The target was a GXWXG domain-containing protein from Aspergillus.

Target sequence: MPFIRTYFMNQRILCYISQVLSKKSVRVCELVKESCQGKSCPPCLPQYNPNALEELTIYDRPEAQFIQLTKATDLVPESTVENVYNQLKPVPPSFLIGKWNGGDIDTGHIGHKLLKEMKWAGKDFRSVDDGDPIMVHDAEGNRVWKEDWGHCSLREVVYRGVTSTAMIYDQKPIFDHFRYVSDDMVAGAMDTPKLFGAKGTYYFYLTRRSSSSL

Starting minibinder sequence: GYTKKELKLLEALLEAFFFFPNSNPKELLKTVKSTNPEVYSQFSEDELIKIAKQFMKMVSKGENPEFTVEVE

The two are predicted to dock like this:
């Protein structure tokens, strides 16, 4: 398939990543010089899946929009998830205490494949100073702590201008930033500027396990 | 040193090792085959094993695997 509408961004700043332009067909509109500076230059806009955006507009609240994104069966553009995530409300550290099942939104980030290979099951937080960031299913289906990822703590952190709870790994240079979705669900953004930063942001979610004691 | 395709394999090995730090070279290659089949398929089995062992040697010596070069 020819590269019909992609490759260069005028300022190299903006990759118009549309849902249609996921890893398999990222197309960057070739900008016509200065004459396309936001005027009568519609061909310079990146292509994206208009149905994905249209489907989200029928949900008024960002929490409902986020839940809809978790149900997608195709790749979701990272920018779409970012826009919804940025509108979600903060949560305090006490909100995170408990046991959680894990899931993600596949934007093509390598974390999706790696956590699937790991059989990631979720996170367990016993207190704000003590938690297990990576619970996995072993070969027998048991939910067990992945010891080589260590423990974690919870702290309030400013991220993208919002103060919310982050999970800080004891052994990895990663911050997981949480936002409110429902009383039983949080959205997460994996912040890894030193490792996977050039690959974008990995978005995930946690859902409370059925028992409050779990 | 390394060709562009070899750097992509080293990057994939680094990502796999970050997630599975107790892996041996064959286990890392199994992970890379699962997560990055397009990179994995560019090499013969002998090349894969050679590069994975070189990677593990660098990591066990405490060398910084963050030296990956993005040529693009």
């Amino acid at each position: 398939m020819p590269f019909i509408r992609t490759y260069f961004m005028n300022q190299r700043i903006l990759c118009y990543i549309s849902q249609v332009l996921s890893k398999k067909s990222v197309r960057v509109c070739e900008l016509v010089k200065e004459s396309c500076q936001g005027k009568s230059c519609p061909p310079c806009l990146p292509q994206y899946n208009p149905n994905a955006l249209e489907e989200l507009t029928i949900y008024d609240r960002p929490e409902a929009q986020f839940i809809q994104l978790t149900k997608a069966t195709d790749l979701v553009p990272e920018s779409t998830v970012e826009n919804v995530y940025n509108q979600l409300k903060p949560v305090p550290p006490s909100f995170l205490i408990g046991k959680w099942n894990g899931g993600d939104i596949d934007t093509g980030h390598i974390g999706h494949k790696l956590l699937k290979e790991m059989k990631w099951a979720g996170k367990d937080f016993r207190s704000v100073d003590d938690g297990d960031p990576i619970m996995v299913h072993d070969a027998e289906g048991n939910r067990v702590w992945k010891e080589d990822w260590g423990h974690c703590s919870l702290r309030e952190v400013v991220y993208r201008g919002v103060t919310s709870t982050a999970m800080i790994y004891d052994q990895k240079p990663i911050f997981d930033h949480f936002r409110y979705v429902s009383d039983d669900m949080v959205a997460g953004a994996m912040d890894t500027p030193k490792l996977f930063g050039a690959k974008g942001t990995y978005y995930f979610y946690l859902t409370r396990r059925s028992s409050s004691s779990l | 040193g390394y060709t562009k395709k070899e750097l992509k394999l080293l990057e994939a090995l680094l990502e796999a090792f970050f997630f599975f730090p107790n892996s041996n070279p064959k286990e890392l290659l199994k992970t890379v085959k699962s997560t990055n089949p397009e990179v994995y398929s560019q090499f013969s089995e002998d090349e894969l094993i050679k590069i994975a062992k070189q990677f593990m040697k660098m990591v066990s010596k405490g060398e910084n695997p963050e030296f990956t070069v993005e040529v693009e």

All the structures and effects described here come from computed predictions of the interface, and none was measured.

## Variant 1: Phe18Leu + Pro21Leu

In the starting binder, which served as the first reference, Phe18 nestled among target Trp149, Lys172, Pro173, Ile174, Leu195 and Phe196, while loop residue Pro21 rested on target Asp148. Swapping both for leucine was predicted to destabilize the complex severely, and no reliable binding position emerged. Leucine may have filled the aromatic site poorly, or the loop may have needed proline's rigidity.

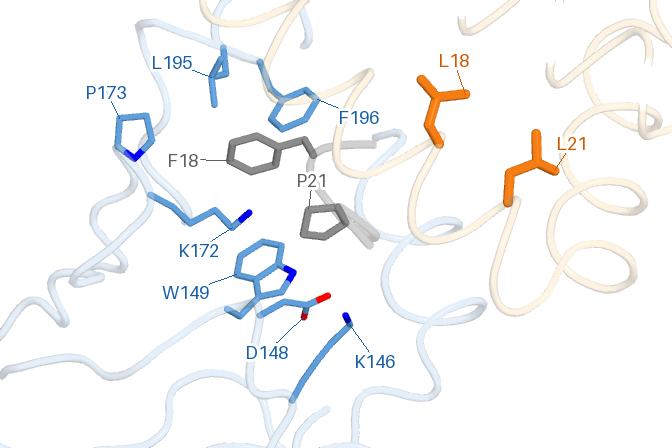
Phe18Leu + Pro21Leu is overlaid on the reference pose, with old side chains gray, new ones orange and target residues, including Asp148, Trp149 and Phe196, blue. Here and below, any dashes link polar atoms that lie close in one sampled model; the text follows the consensus of the predictions, so the two can differ.

## Variant 2: Glu11Tyr + Thr35Ile

Glu11, in the binder's first helix, formed a salt bridge with target Lys199. Thr35, in the second, touched target Lys113 and Leu114, with a backbone hydrogen bond to the lysine. The variant greatly underperformed in silico and could not be placed with confidence. Either a lost charge pair or crowding at position 35 could have been responsible.

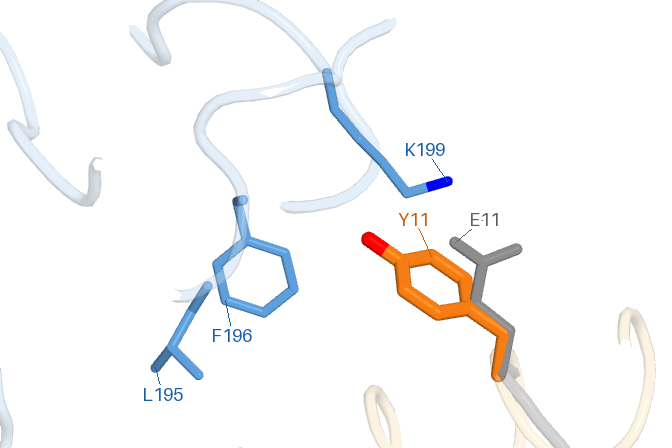
Glu11Tyr is overlaid on the reference pose near target Leu195, Phe196 and Lys199.

## Variant 3: Glu15Asp

This swap shortened a first-helix side chain that lay against target Ile110 and Phe196 and paired with Lys199. It was expected to help, and the variant became the reference. The binder shifted: Asp15 left Ile110 but kept the other two interactions, and binder Glu11 now also packed against Lys199. The shorter acid probably allowed a closer fit around that lysine.

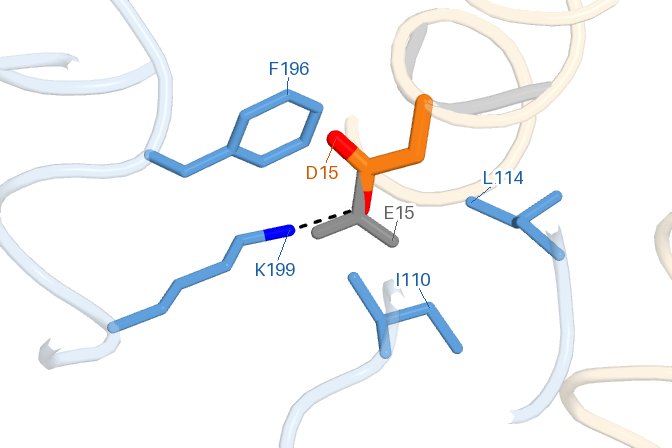
Glu15Asp appears beside target Ile110, Phe196 and Lys199, with the old binder superimposed on the new pose.

## Variant 4: Asp15Glu + Thr31Arg

Asp15, the partner of target Phe196 and Lys199, reverted to glutamate, while arginine replaced a second-helix threonine that grazed target Leu114 and Glu117. Together they were expected to hurt badly, leaving no dependable pose. The reversion presumably surrendered the earlier gain, but since the starting binder had docked with Glu15, the bulky arginine probably contributed too.

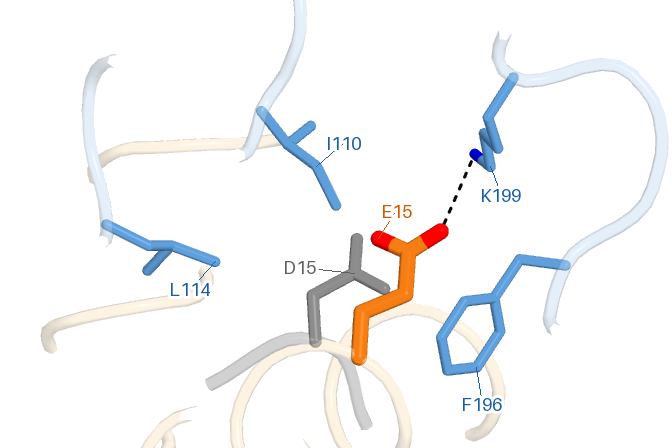
Asp15Glu is shown with target Ile110, Leu114, Phe196 and Lys199.

## Variant 5: Pro21Ala + Glu63Gln

Both swaps fell in binder loops, where Pro21 touched target Asp148 and Glu63 had no lasting partner. A large destabilization was predicted, and the binder's placement became uncertain. Proline may have held its loop in shape, although the charge removed at position 63 could also have mattered.

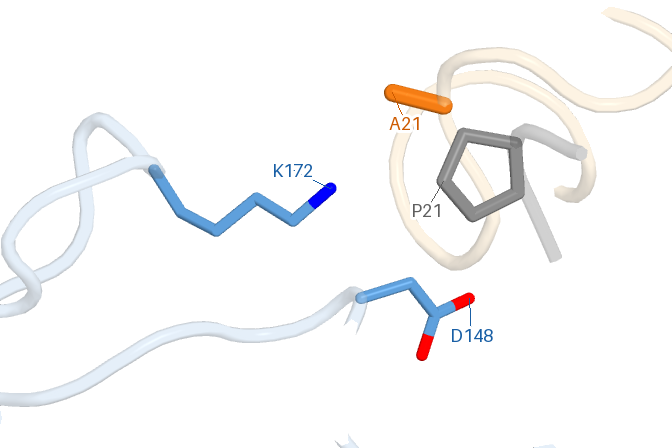
Pro21Ala is shown near target Asp148 and Lys172.

## Variant 6: Thr31Ser + Phe67Tyr

Binder Thr31 only brushed target Leu114 and Glu117, and loop residue Phe67 made no consistent contact. In silico, this pair underperformed the reference by a wide margin. Ser31 gained a hydrogen bond to Glu117 while binder Ser34 lost its own, and Tyr67 found no steady partner. The serines may have competed for the glutamate, though that hardly explained so large an effect.

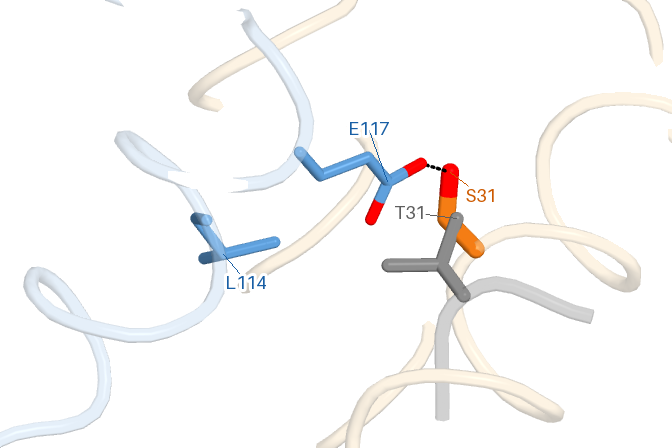
Thr31Ser appears alongside target Leu114 and Glu117.

## Variant 7: Glu11Ser + Asn64Trp

In the reference, Glu11 paired with target Lys199 and hydrogen-bonded to target Ser25, whereas loop residue Asn64 had no regular contact. The swaps were predicted to destabilize the complex. In a shifted pose, Ser11 scarcely reached Lys199, Trp64 lay on target Ile17, and binder Asn22 lost its hydrogen bond to target Asp148. The added nonpolar contact apparently could not repay the polar losses.

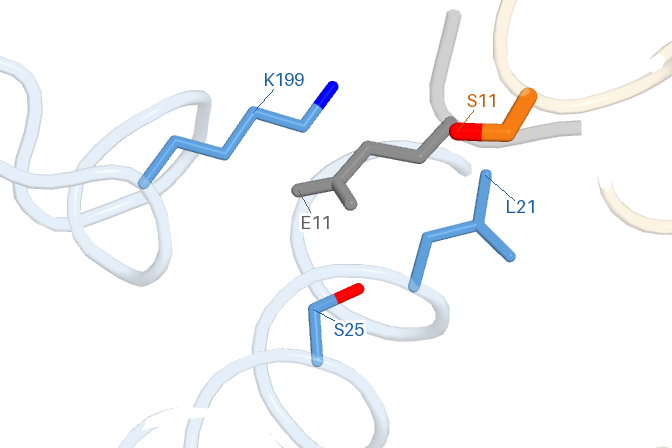
Glu11Ser is shown with target Leu21, Ser25 and Lys199.

## Variant 8: Phe18Tyr + Thr35Gln

Binder Phe18, set among target Trp149, Ile174, Leu195 and Phe196, acquired a hydroxyl, and Thr35, against target Lys113 and Leu114, became a longer amide. The combination was expected to hurt greatly. No trustworthy pose remained, perhaps because the hydroxyl was ill suited to a largely nonpolar pocket or because glutamine did not fit.

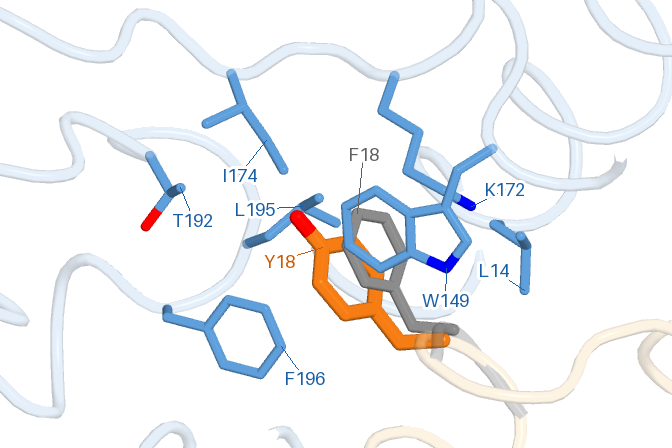
Phe18Tyr is overlaid on the reference pose among target Trp149, Ile174, Leu195 and Phe196.

## Variant 9: Leu14Val + Phe18Trp

On the binder's first helix, Leu14 met target Ile17, Ser18 and Leu21, and Phe18 occupied the pocket beside target Trp149. Shrinking the former and enlarging the latter was predicted to be strongly destabilizing, with no clear binding arrangement. Tryptophan may have been too large, while valine offers less reach and favors helices less than leucine.

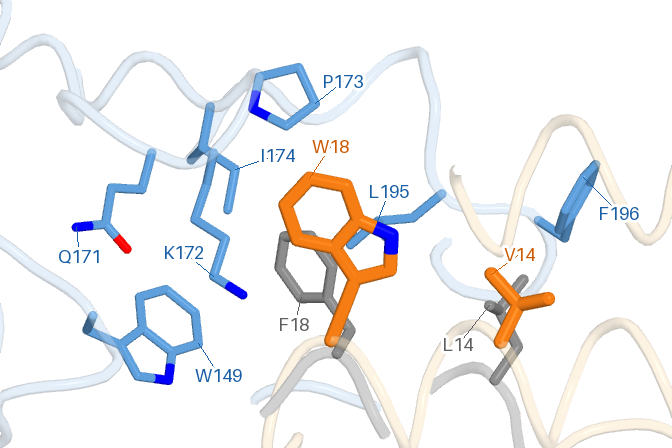
Leu14Val + Phe18Trp is shown with target Trp149, Lys172, Ile174 and Phe196.

## Variant 10: Thr31Ile + Ser34Arg

These second-helix residues both faced target Glu117, which Thr31 skimmed and Ser34 engaged through a hydrogen bond. The variant outperformed the reference in silico and replaced it. As the binder shifted, Ile31 and Arg34 both packed against Glu117 and the arginine formed a salt bridge with it, although binder Asn22 lost its hydrogen bond to target Asp148. Fuller packing and complementary charge plausibly explained the gain, but neither swap was tested alone.

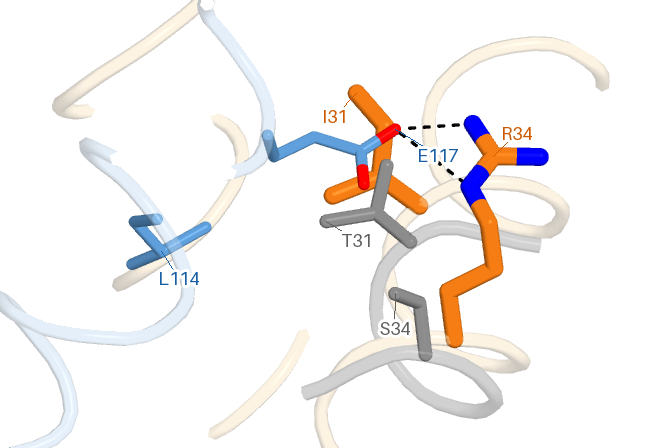
Thr31Ile + Ser34Arg appears beside target Leu114 and Glu117.

## Variant 11: Asn22Lys

Binder loop residue Asn22 now made only glancing contact with target Asp148. Lysine was predicted to leave stability essentially unchanged and was not retained. The pose shifted and Lys22 leaned on Asp148 without forming a salt bridge, suggesting that a nearby opposite charge was not enough.

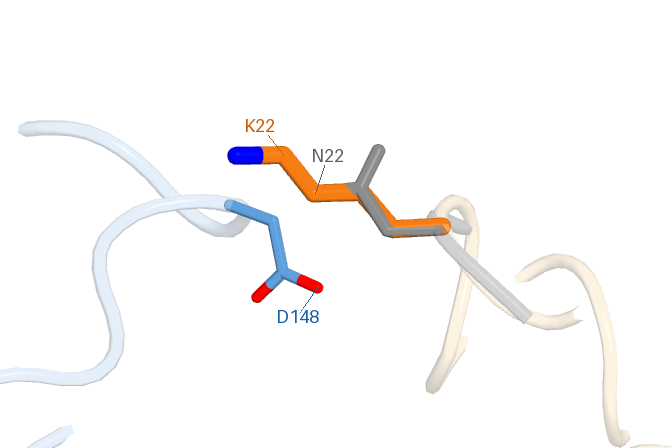
Asn22Lys is shown by target Asp148, with the old binder superimposed on the new pose.

## Variant 12: Phe20Ala + Val69Phe

Of these two binder loop residues, Phe20 covered target Glu117, Met118 and Lys146, while Val69 had no persistent contact. The variant underperformed heavily in silico and lacked a credible pose. Removing the broad ring at position 20 was a plausible cause, though added bulk at 69 could not be excluded.

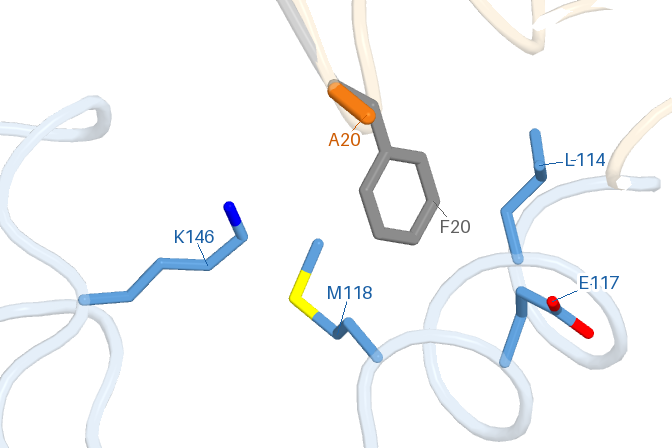
Phe20Ala is overlaid on the reference pose near target Glu117, Met118 and Lys146.

## Variant 13: Phe19Leu + Thr35Ser

Phe19, at the end of the binder's first helix, lay against target Leu114, Leu115, Met118 and Trp149, with a backbone hydrogen bond to the tryptophan. Binder Thr35 adjoined target Lys113 and Leu114. Trimming both was expected to hurt severely, and the complex could not be modelled confidently. Either swap might have loosened the packing around Leu114.

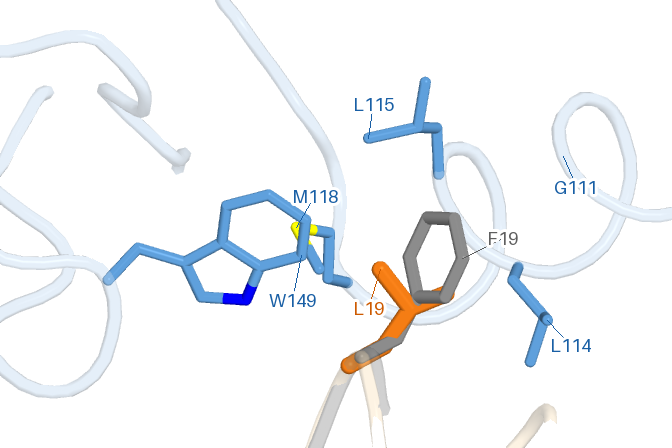
Phe19Leu is overlaid on the reference pose among target Leu114, Leu115, Met118 and Trp149.

## Variant 14: Phe19Lys + Thr35Ser

The same threonine swap beside target Lys113 now accompanied lysine in place of Phe19, on the hydrophobic patch around target Leu115 and Met118. Marked destabilization was again predicted, without a settled pose. Burying a charge there would probably be costly, but the shared Thr35Ser prevented assigning either result to position 19.

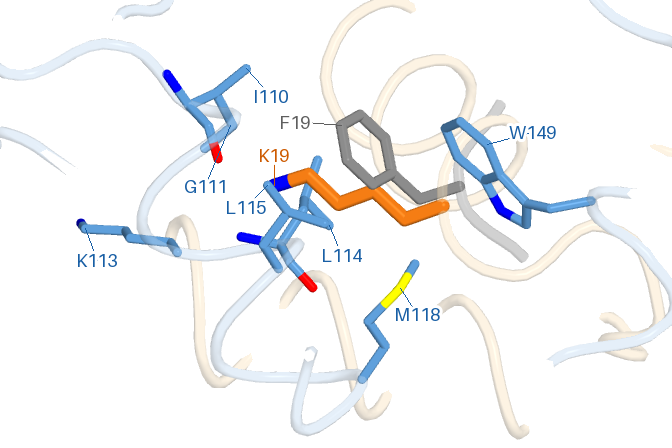
Phe19Lys is overlaid on the reference pose beside target Leu114, Leu115, Met118 and Trp149.

## Variant 15: Glu11Ala + Asp15Arg

Both binder acids formed salt bridges with target Lys199, and Asp15 also touched target Ile110 in the current reference. Neutralizing one and reversing the other was expected to hurt greatly. No reliable placement was found, plausibly because the lysine had lost both partners and would face another positive charge.

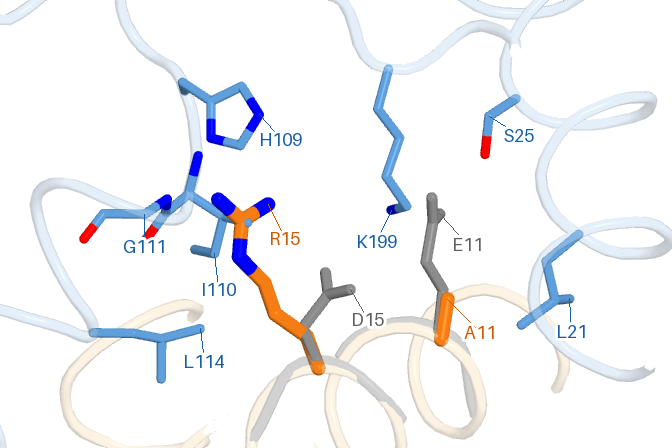
Glu11Ala + Asp15Arg is overlaid on the reference pose near target Leu21, Ile110 and Lys199.

## Variant 16: Phe18Tyr + Asn36His

Binder Phe18 contacted target Leu14, Trp149, Lys172, Ile174, Leu195 and Phe196, while loop residue Asn36 just reached target Ile110. This variant underperformed in silico. In its altered pose, His36 packed against Ile110. Tyr18 kept the backbone hydrogen bond to Lys172 but packed only against Leu195 and Phe196, suggesting that the hydroxyl kept the ring from seating fully.

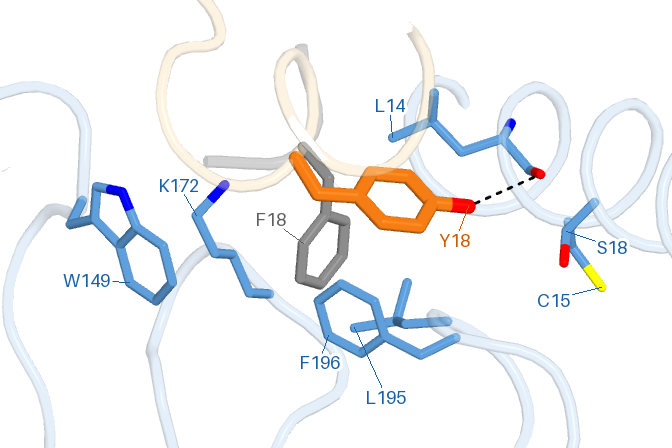
Phe18Tyr is shown with target Trp149, Lys172, Leu195 and Phe196.

## Variant 17: Phe55Val + Glu70Asp

Phe55, in the binder's fourth helix, lightly touched target Ile17, and loop residue Glu70 had no stable contact. The swaps were predicted to stabilize the complex, and both were carried forward. Neither new residue engaged the target steadily, but the binder moved so that its Leu7, Leu14 and Phe18 gained contacts with target Leu21, Ile13 and Tyr7, respectively. The benefit therefore seemed indirect and could not be traced to one swap.

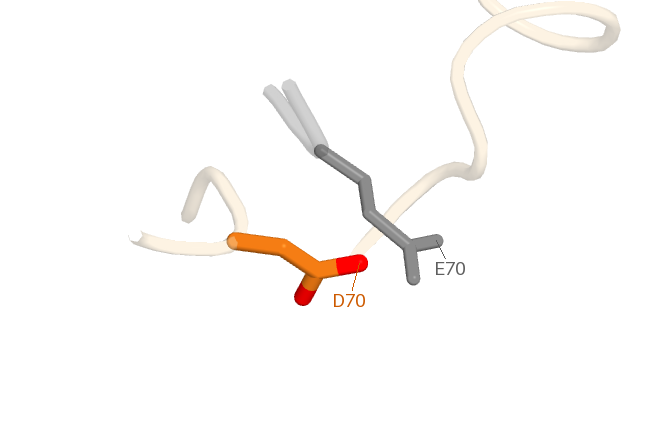
Glu70Asp is shown with the old binder superimposed on the new pose and no target residue near enough to draw.

## Variant 18: Thr35Ser

Binder Thr35, now against target Lys113, Leu114 and Glu117, lost a single methyl group. That alone was predicted to destabilize the complex greatly. Ser35 kept its packing and backbone hydrogen bond with Lys113 but lost the other two contacts. Elsewhere, binder Leu7 left target Leu21, and binder Phe67 lost a backbone hydrogen bond to target Tyr16. Binder Glu11 gained a hydrogen bond to target Ser18, while binder Lys4 approached the like-charged target Lys24. The methyl probably helped seat the second helix, and its absence might also have accounted for variants 13 and 14.

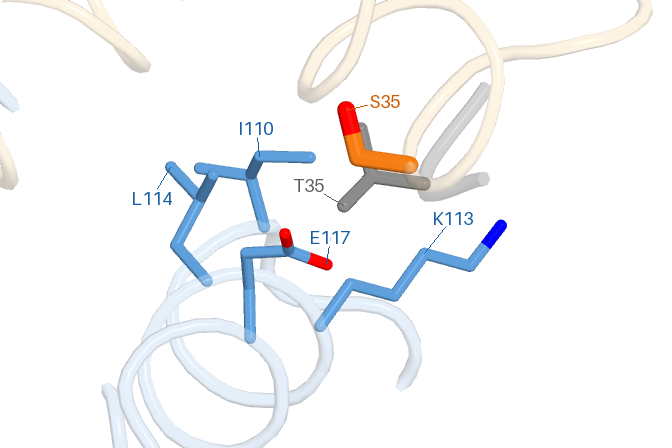
Thr35Ser appears with target Ile110, Lys113, Leu114 and Glu117.

## The final design and the target's preferences

The best design was variant 17, which carried Glu15Asp + Thr31Ile + Ser34Arg + Phe55Val + Glu70Asp. It far outperformed the starting binder in silico, and its interface was predicted with confidence.

Final sequence: GYTKKELKLLEALLDAFFFFPNSNPKELLKIVKRTNPEVYSQFSEDELIKIAKQVMKMVSKGENPEFTVDVE

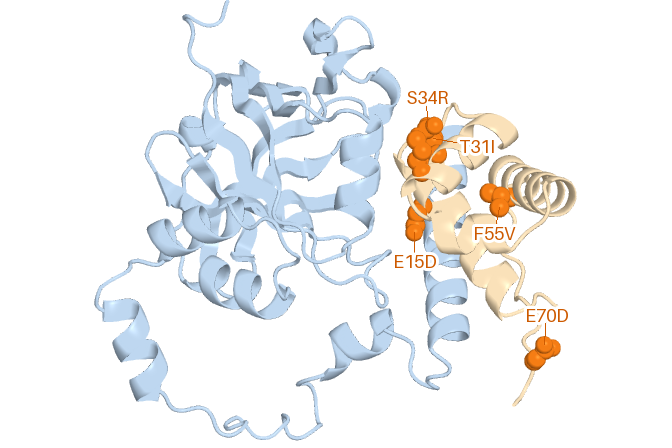
The whole final complex is shown with the target pale blue, the binder pale orange and side chains that differ from the start as orange spheres.

The predictions favored a binder centered on three phenylalanines: Phe18 in the pocket of target Trp149, Ile174 and Leu195, Phe19 on target Leu114, Leu115 and Met118, and Phe20 across target Glu117 and Lys146, followed by a rigid Pro21. Support for these four came from contacts and paired swaps, so their separate contributions remained uncertain. Nonpolar binder residues, including Leu7, Leu14 and Phe67, extended the interface along the target helix spanning Ile13 to Leu21.

Around that center, the predictions favored acids at binder positions 11 and 15 facing target Lys199, and isoleucine at 31 together with arginine at 34 against target Glu117. Single swaps gave the clearest preferences, for aspartate over glutamate at 15 and threonine over serine at 35. The computed outcomes argued against designs that resized the central rings or made them polar, replaced the proline, removed or reversed the acidic charges, or altered Thr35.